Design review of an antibody Fv against a Stentor enkurin domain-containing protein

The target was an enkurin domain-containing protein from Stentor coeruleus, and the sequence used may represent just one domain of it. The site was mostly helical, with charged side chains lying beside a hydrophobic patch of alanine and leucine.

Target sequence: MNSRNREVKTFSNIPATRSSINRLETEVKKLRKELDSLIALKIYKPDEVRNTDAHAIEELRHLIETKESTILQLKLML

Starting design: VH: EVQLVESGGGLVQPGRSLRLSCAASGFTFSSYEMHWVRQAPGKGLEWVSGISRYGGTTDYADSVKGRFTISRDNAKNSLYLQMNSLRAEDTALYYCAKEGYDDINFFPYFDYWGQGTLVTVSS VL: DIQMTQSPSSLSASVGDRVTITCRASQSIDDELNWFQHKPGKAPKLLIYGASNLQSGVPSRFSGSGSGTDFTLTISSLQPEDFATYYCQQTGGSPPYTFGQGTKLEIK

Folding the sequences together gives this model.
Amino acid sequence: MNSRNREVKTFSNIPATRSSINRLETEVKKLRKELDSLIALKIYKPDEVRNTDAHAIEELRHLIETKESTILQLKLML
Amino acid sequence: EVQLVESGGGLVQPGRSLRLSCAASGFTFSSYEMHWVRQAPGKGLEWVSGISRYGGTTDYADSVKGRFTISRDNAKNSLYLQMNSLRAEDTALYYCAKEGYDDINFFPYFDYWGQGTLVTVSS
Amino acid sequence: DIQMTQSPSSLSASVGDRVTITCRASQSIDDELNWFQHKPGKAPKLLIYGASNLQSGVPSRFSGSGSGTDFTLTISSLQPEDFATYYCQQTGGSPPYTFGQGTKLEIK
Repeated sequence: MNSRNREVKTFSNIPATRSSINRLETEVKKLRKELDSLIALKIYKPDEVRNTDAHAIEELRHLIETKESTILQLKLML
Repeated sequence: EVQLVESGGGLVQPGRSLRLSCAASGFTFSSYEMHWVRQAPGKGLEWVSGISRYGGTTDYADSVKGRFTISRDNAKNSLYLQMNSLRAEDTALYYCAKEGYDDINFFPYFDYWGQGTLVTVSS
Repeated sequence: DIQMTQSPSSLSASVGDRVTITCRASQSIDDELNWFQHKPGKAPKLLIYGASNLQSGVPSRFSGSGSGTDFTLTISSLQPEDFATYYCQQTGGSPPYTFGQGTKLEIK
């Protein structure tokens, strides 16, 4: 009987599966493109930058760093 | 209360252009990815396009790629769809949809939708 | 692109019936499957996300199950307000996020 032969480990309540890792990698890629977009706006169209956009740059940097660390941990648990 | 209100639909001839708008309220618009989904008469739902929080990532269904452009203006809490080179098969009710966000679940789900705006492309 | 096939395309049922709608993906999408209810003249409504998670405010008579390629939406005791068209949607990977063709649930 081989209904289920493995339990999925978790890190920070995220399952250590290829699917979760792929979703996180995709999100990090999107977040980096967003960060690049805000940085480019700051360089080439500074009059359109709002205070909330400057805060978003710092939020994106922190979020990316956290998600990259999580991806590493999930990969180690495979 | 989350509200999404689409506008800009109408009757247009093939080859012409139309711009849809979606006015958002009741949530922090810049914190969420946004999508357009359409439904042709007598047909099911079709995902059309998506845009990240600040426009760093945009994606399109193959059927509209190169003709439609998604954009957003976070200062105006508004999502847009520029539709160029319209075809009869673009006739549909166009919905604006908000992607949910969850620090633990990292897959897209569309938790709130507008009522739609009708686009008819006919000679 | 990932193709989603719903079954049946339509069905008739009575209030109080147990109803099952299935959705099959052309390749594994793990648990990245959402279910929506759509009534004419209204916005689509999210019922289930991630195959089995009940959206807030959705009655507990709705449930979802499955993983990989085969998924099921179940309504345990059909109510008058449940007559609608139901759609599954996959988000297993990158866009496009394709929908099934829909299942129209009608009153018998």

Binder residues carry H: for the heavy chain or L: for the light chain, and residues without a prefix belong to the target. Numbering runs sequentially along each chain and follows no antibody scheme. All structures and outcomes here were computed, and none has been tested at the bench.

In the starting model, CDR-H2 met Glu34 and the patch formed by Ala56 and Leu60, while CDR-H3 lay against Asn13, Arg23 and Leu24. Salt bridges joined H:Glu33 to Lys30 and L:Asp31 to Arg23. Each round made its swaps on the best design so far, called the reference, and was judged against it.

Round 1. The swaps were H:Ser52→Asn + L:Asp31→Lys. The serine, in CDR-H2, had sat against Glu34 and hydrogen-bonded to it, and the aspartate, in CDR-L1, had paired with Arg23. Here the swaps lowered predicted binding, and the starting design remained the reference. The variant could not be placed reliably on the target. Lysine may have repelled Arg23, and asparagine may have fitted poorly beside Glu34, but their effects could not be separated.

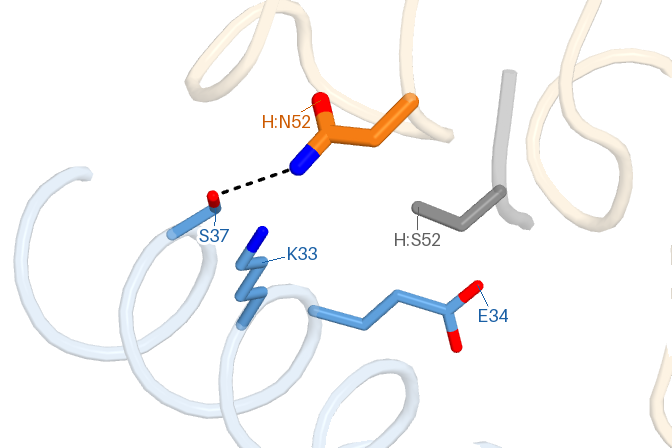
H:Ser52→Asn is shown near Lys33, Glu34 and Ser37, with the old side chain in gray, the new one in orange and target residues in blue. In every panel, a dashed line is a polar contact in that particular model; the text follows the consensus of the predictions, so the two can differ.

Round 2. H:Tyr54→Lys + H:Thr57→Asn altered CDR-H2, where the tyrosine had rested on Glu34, Ala56 and Leu60 and the threonine had only grazed Lys33. This pair was flagged as probably looser than the reference in the prediction, and was dropped. No dependable binding geometry emerged. Taking an aromatic ring off the hydrophobic patch was a plausible cost, although the asparagine may also have contributed.

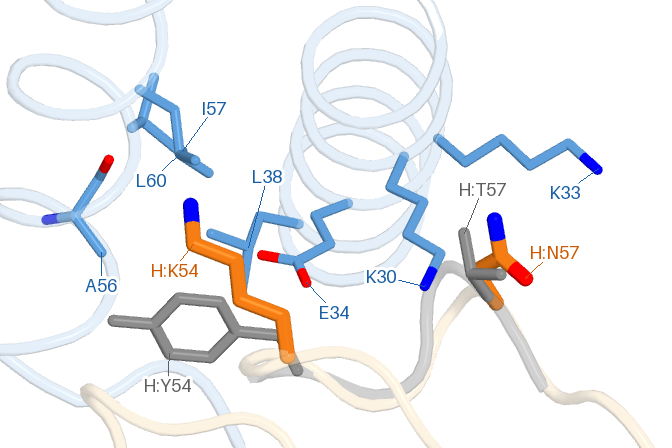
H:Tyr54→Lys + H:Thr57→Asn is overlaid on the earlier design's pose, near Lys33, Glu34, Ala56 and Leu60.

Round 3. H:Phe107→Met replaced a CDR-H3 ring that had leaned on Arg23. In the model, the swap rendered the binder stickier toward the target, and the variant became the reference. Methionine itself only brushed Arg23, but nearby H:Asn105 gained a backbone hydrogen bond to that residue. The flexible side chain may have let the loop settle differently, which would make the benefit indirect and dependent on its surroundings.

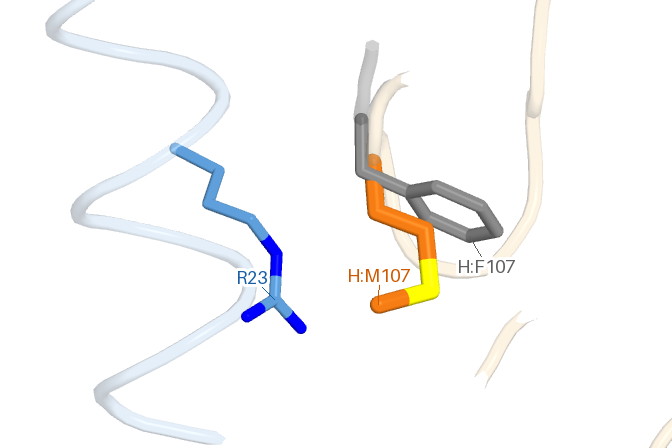
H:Phe107→Met is shown beside the target's Arg23.

Round 4. H:Ser52→His put a ring in place of the small side chain that had hydrogen-bonded to Glu34. The complex with this variant was predicted to hold together far less tightly than the reference, so serine stayed. The model found no convincing arrangement for it. Histidine can form hydrogen bonds too, so its bulk and geometry were the likelier problems.

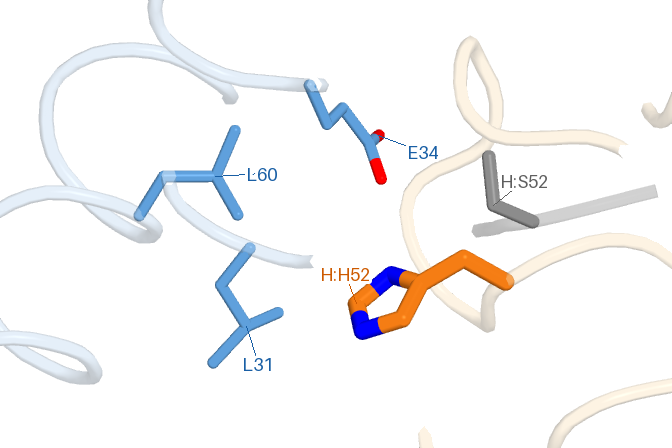
H:Ser52→His is shown with Leu31, Glu34 and Leu60.

Round 5. H:Ser52→Lys exchanged the same Glu34-bonded serine for a long, positive side chain. According to the structural model, the swap sharply decreased binding, and it was discarded. The binder's position was too uncertain to read contacts from. Although lysine complements glutamate in charge, this result and those with asparagine and histidine suggested room for only a short side chain.

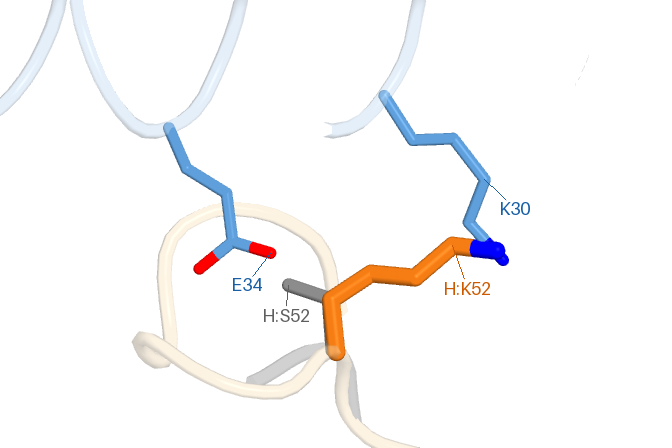
H:Ser52→Lys is overlaid on the earlier design's pose, beside Lys30 and Glu34.

Round 6. H:Phe106→Trp enlarged a CDR-H3 ring that had nestled against Ile14 and Leu24. Here the swap lowered modelled binding and was not kept. Tryptophan lay against Glu27 instead, and Arg23 lost both its backbone hydrogen bond with H:Asn105 and its packing and salt bridge with L:Glu32. The larger ring probably did not fit the original hydrophobic spot and disturbed its neighbours in moving.

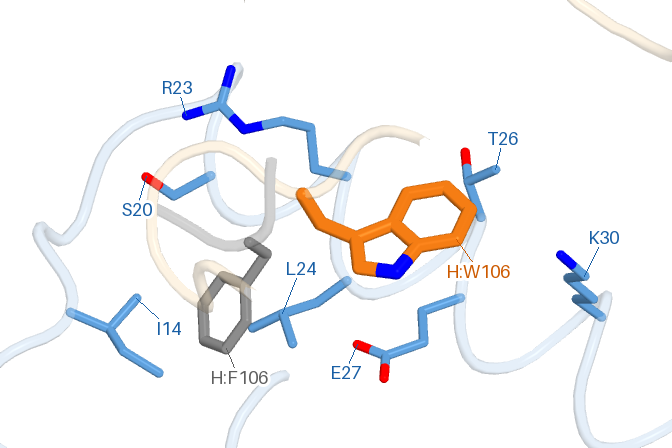
H:Phe106→Trp is shown among Ile14, Arg23, Leu24 and Glu27.

Round 7. The swaps were H:Tyr54→Phe + H:Pro108→Tyr. H:Tyr54 had covered Glu34, Ala56 and Leu60 and made a backbone hydrogen bond to Glu34, while the CDR-H3 proline had made no lasting contact. The prediction flagged the pair as probably tighter than the reference, and both swaps were carried forward. H:Phe54 kept the old contacts and added Glu59, and H:Tyr108 reached Glu27. The binder shifted, bringing H:Thr57 against Lys33 and Glu34 and giving H:Gly56 a backbone hydrogen bond to Ser37. It gave up the backbone bond from H:Arg53 to Glu34 and the salt bridge from L:Glu32 to Arg23. Broader packing may have outweighed those losses, but neither swap could be credited alone.

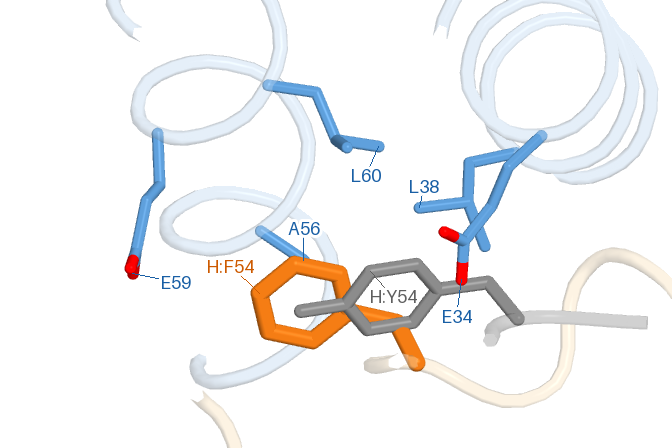
H:Tyr54→Phe is shown with Glu34, Leu38, Ala56, Glu59 and Leu60.

Round 8. H:Arg53→His changed a CDR-H2 residue that by then formed a salt bridge with Glu27 and touched Leu63. The swap left the modelled binder much less sticky toward the target, and arginine was retained. No trustworthy pose was obtained. Being shorter and mostly neutral, histidine probably could not maintain the pairing with Glu27.

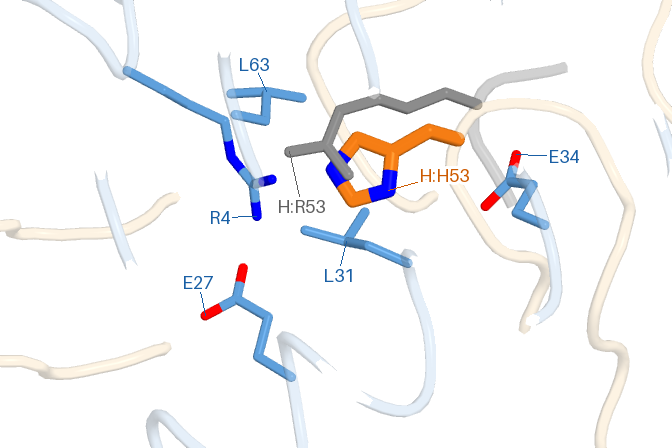
H:Arg53→His is shown near Glu27, Leu31, Glu34 and Leu63.

Round 9. H:Phe54→Ile + H:Ile104→Leu replaced the ring lying across Glu34, Ala56, Glu59 and Leu60, along with a CDR-H3 residue that had contacted Arg4 and Asn5. The variant was computed to bind far less tightly than the reference and was set aside. Its contacts could not be assigned with confidence. Isoleucine is hydrophobic but lacks a broad, flat face, which may have mattered, though the leucine's share was unknown.

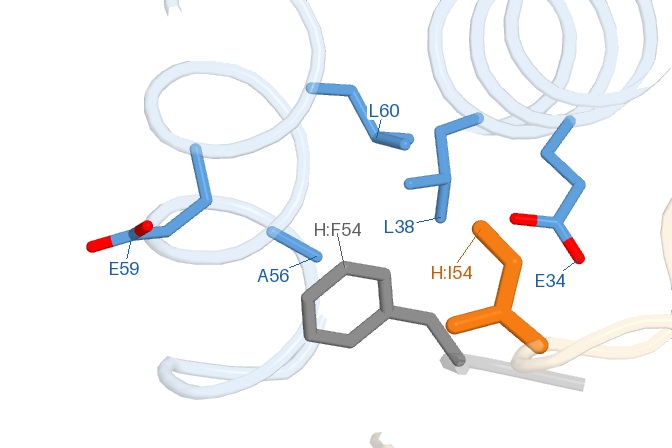
H:Phe54→Ile is shown with Glu34, Leu38, Ala56, Glu59 and Leu60.

Round 10. The swaps were H:Gly56→Ser + H:Asp102→Tyr. The CDR-H2 glycine had made backbone hydrogen bonds to Glu34 and Ser37, whereas the CDR-H3 aspartate had no regular partner on the target. According to the model, the pair greatly decreased binding, and the reference stood. Without a well-defined complex, this round alone could not distinguish crowding at H:56 from a change in the shape or charge of CDR-H3.

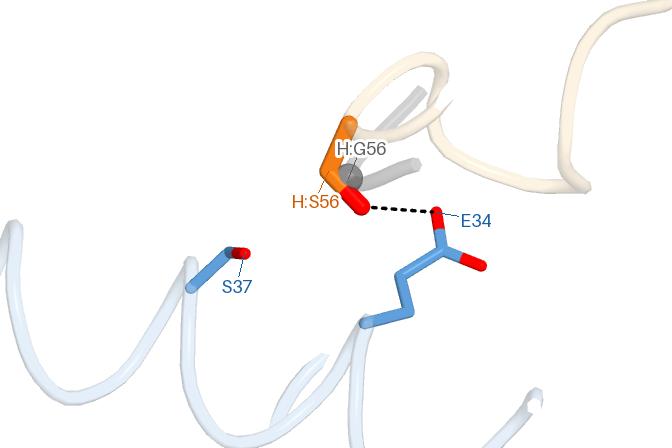
H:Gly56→Ser is shown beside Glu34 and Ser37.

Round 11. H:Gly55→Arg + H:Met107→Phe added a side chain in CDR-H2 and restored the original ring in CDR-H3. The glycine had offered a backbone hydrogen bond to Glu34, and the methionine had lain against Arg23. Here the swaps raised predicted binding, and both entered the reference. H:Arg55 kept the backbone bond, formed a salt bridge with Asp53, hydrogen-bonded to the backbone of Glu48 and lay against Arg50 despite their like charges. The pose moved, framework residue H:Arg72 gained a backbone hydrogen bond to Arg50, and H:Phe107 rested on Arg23. The arginine's reach into new surface was an appealing explanation, but it was never tested alone.

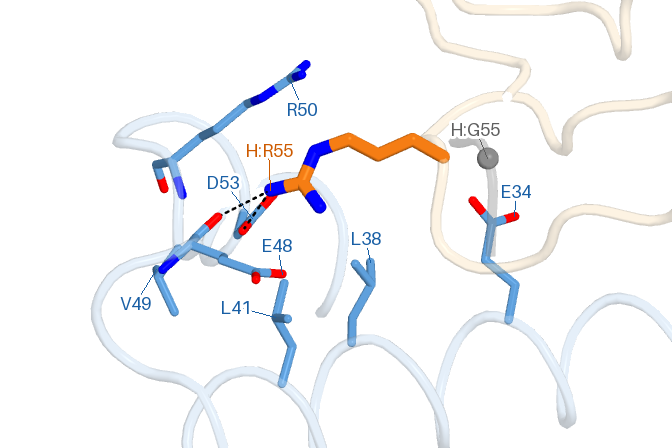
H:Gly55→Arg is shown among Glu34, Glu48, Arg50 and Asp53.

Round 12. H:Thr57→Ile removed the hydroxyl from a side chain that had sat against Lys33 and Glu34. The model flagged the swap as probably much looser than the reference, and threonine stayed. Isoleucine touched the same residues, but the binder shifted. Although H:Asn105 gained a backbone hydrogen bond to Ser20, H:Glu33 came close to Glu27 and H:Arg53 close to Lys67. Those like-charge approaches may have added to the cost of placing a hydrophobic group on a charged surface.

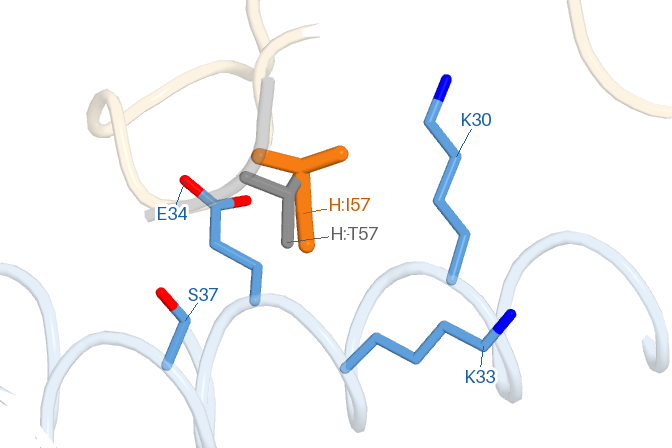
H:Thr57→Ile is shown with Lys30, Lys33, Glu34 and Ser37.

Round 13. H:Thr57→Ile + H:Asn105→Leu combined the same swap beside Lys33 and Glu34 with one at the CDR-H3 residue that had a backbone bond to Arg23. This complex was predicted to be less tight than the reference, and neither swap was kept. Isoleucine retained the threonine's contacts, while leucine preserved the backbone bond and added packing against Pro15. The loss was smaller than with isoleucine alone, so leucine may have partly compensated.

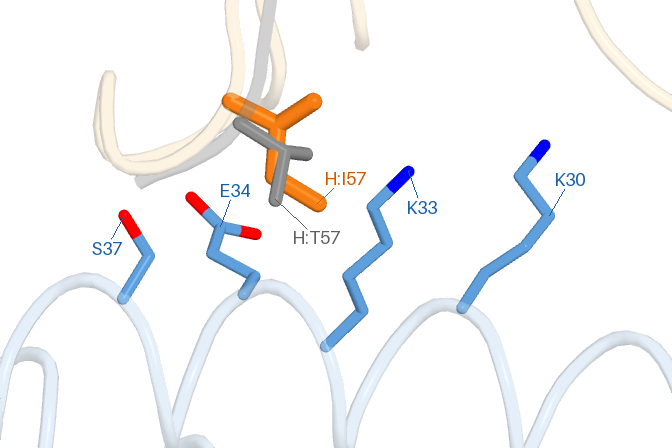
H:Thr57→Ile is shown in the paired variant, near Lys30, Lys33, Glu34 and Ser37.

Round 14. The swaps were H:Glu33→Ala + H:Phe54→Leu. The CDR-H1 glutamate had paired with Lys30, and the phenylalanine had spanned Glu34, Ala56, Glu59 and Leu60. In the computation, they rendered the binder far less sticky, and both were dropped. The variant had no clear placement on the target. Alanine could not form the salt bridge and leucine probably covered the patch less well, so either could have been responsible.

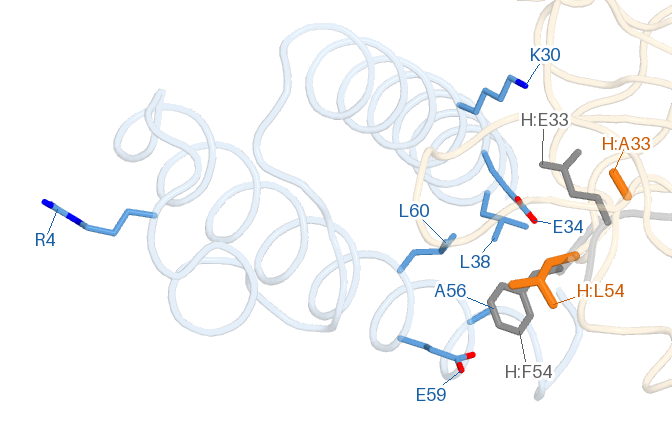
H:Glu33→Ala + H:Phe54→Leu is shown with Lys30, Glu34, Ala56, Glu59 and Leu60.

Round 15. H:Gly56→Ser was made alone, at the glycine with backbone bonds to Glu34 and Ser37. According to the structural model, it left binding essentially unaffected, and the reference kept glycine. Serine hydrogen-bonded to both the backbone and side chain of Glu34 and touched Ser37 and Leu38. Salt bridges appeared from H:Arg53 to Glu59 and from H:Glu99 to Lys30, and H:Phe106 met Arg23, while H:Phe54 lost Glu59 and H:Arg72 lost its bond to Arg50. Gains and losses apparently cancelled. This pointed to H:Asp102→Tyr, alone or in combination with serine, as the likely problem in round 10.

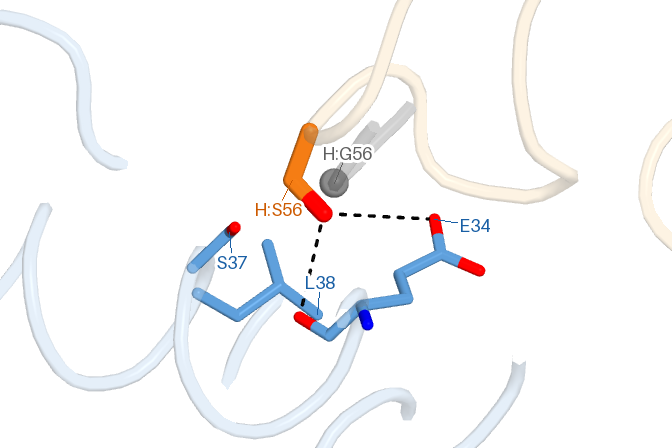
H:Gly56→Ser is shown beside Glu34, Ser37 and Leu38.

Round 16. H:Tyr32→Asn + H:Asp111→Thr changed residues in CDR-H1 and CDR-H3 that had not consistently touched the target. Here the swaps lowered computed binding steeply and were discarded. Neither new residue made a stable contact. H:Tyr101 gained packing and a hydrogen bond with Glu27, and H:Arg72 lost its backbone bond to Arg50. These changes did not explain so large a drop, though the original residues may have supported the loops' shapes.

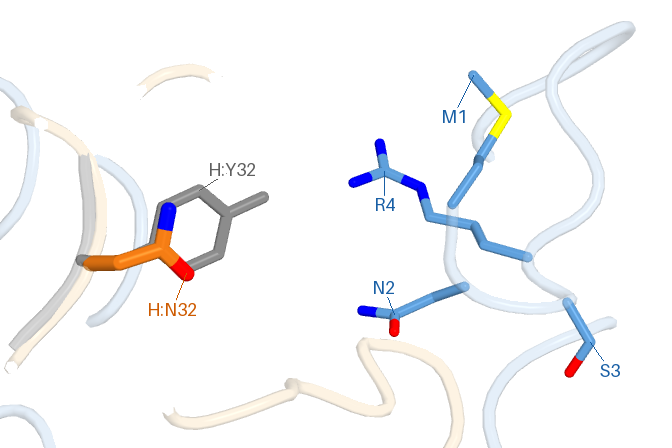
H:Tyr32→Asn is shown with the target's Met1, Asn2, Ser3 and Arg4.

Round 17. H:Phe54→Val + H:Asp59→Asn both fell in CDR-H2. The ring had contacted Glu34, Ala56, Glu59 and Leu60, and the aspartate had no persistent target contact. The pair was flagged in the prediction as probably far looser than the reference, which was unchanged. The model did not settle on a reliable complex. Valine was probably too small to cover the patch, although an indirect effect of neutralising H:Asp59 could not be excluded.

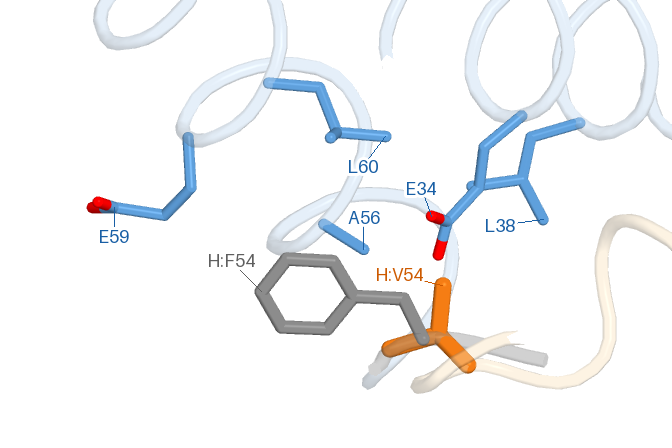
H:Phe54→Val is shown with Glu34, Leu38, Ala56, Glu59 and Leu60.

Round 18. The swaps were H:Arg55→Gln + H:Asp103→Trp. The arginine had engaged Glu34, Glu48, Arg50 and Asp53, while the CDR-H3 aspartate had no steady partner on the target. The variant was predicted to bind much less tightly than the reference and was not adopted. Its pose was uncertain. Glutamine could not reproduce the salt bridge to Asp53, and tryptophan may have disturbed CDR-H3, but the two effects were not isolated.

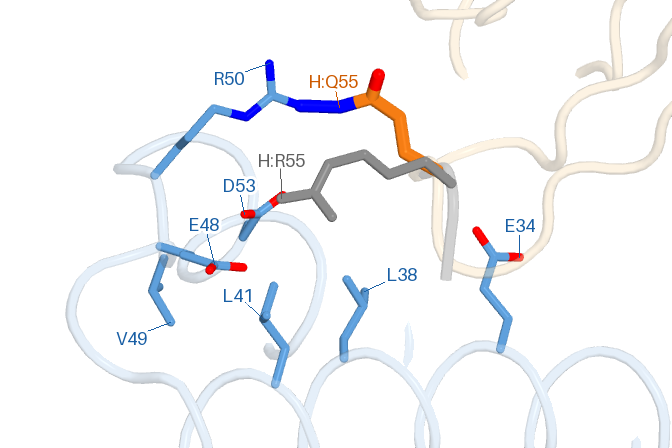
H:Arg55→Gln is shown among Glu34, Glu48, Arg50 and Asp53.

The best design overall came from round 11. It differed from the start by H:Tyr54→Phe + H:Gly55→Arg + H:Pro108→Tyr, since H:107 had returned to phenylalanine. Its predicted binding was far better than that of the starting design, with moderate confidence in the modelled interface.

Final design: VH: EVQLVESGGGLVQPGRSLRLSCAASGFTFSSYEMHWVRQAPGKGLEWVSGISRFRGTTDYADSVKGRFTISRDNAKNSLYLQMNSLRAEDTALYYCAKEGYDDINFFYYFDYWGQGTLVTVSS VL: DIQMTQSPSSLSASVGDRVTITCRASQSIDDELNWFQHKPGKAPKLLIYGASNLQSGVPSRFSGSGSGTDFTLTISSLQPEDFATYYCQQTGGSPPYTFGQGTKLEIK

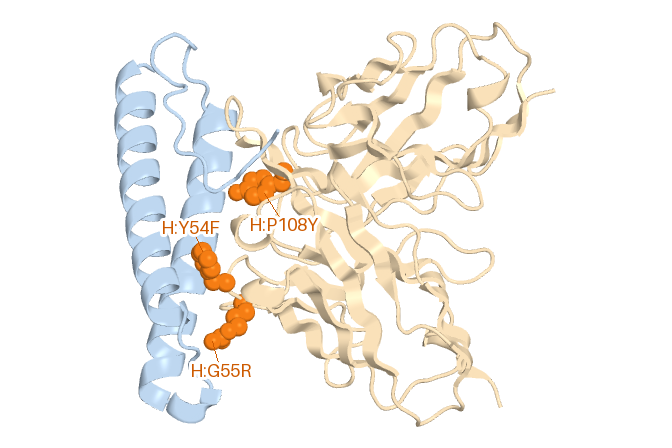
The whole final complex is shown with the target in pale blue, the binder in pale orange and the side chains that differ from the start as orange spheres.

The predictions favored an interface centred on CDR-H2 wrapped around Glu34. That meant a small hydrogen-bonding serine at H:52, an arginine at H:53 for Glu27, an aromatic ring at H:54 over Ala56 and Leu60, and a long positive side chain at H:55 reaching Asp53. Glycine or serine suited H:56, and threonine was preferred at H:57. Around this core, the best model paired H:Glu33 with Lys30 and L:Asp31 with Arg23, and set H:Phe106 against Ser20 and Leu24, H:Phe107 against Arg23, and H:Tyr108 in a hydrogen bond with Glu27. Methionine also served at H:107 in earlier references. The preferences at H:33, H:54, H:55, H:108 and L:31 rested on paired swaps and were therefore less certain.

The predictions disfavored larger side chains at H:52, histidine at H:53, isoleucine at H:57 and tryptophan at H:106, and every variant without an aromatic ring at H:54 fared worse. They also argued against treating loop residues outside the interface as free to change, since each pair that removed a heavy-chain aspartate lacking steady target contact came with a large loss in predicted binding.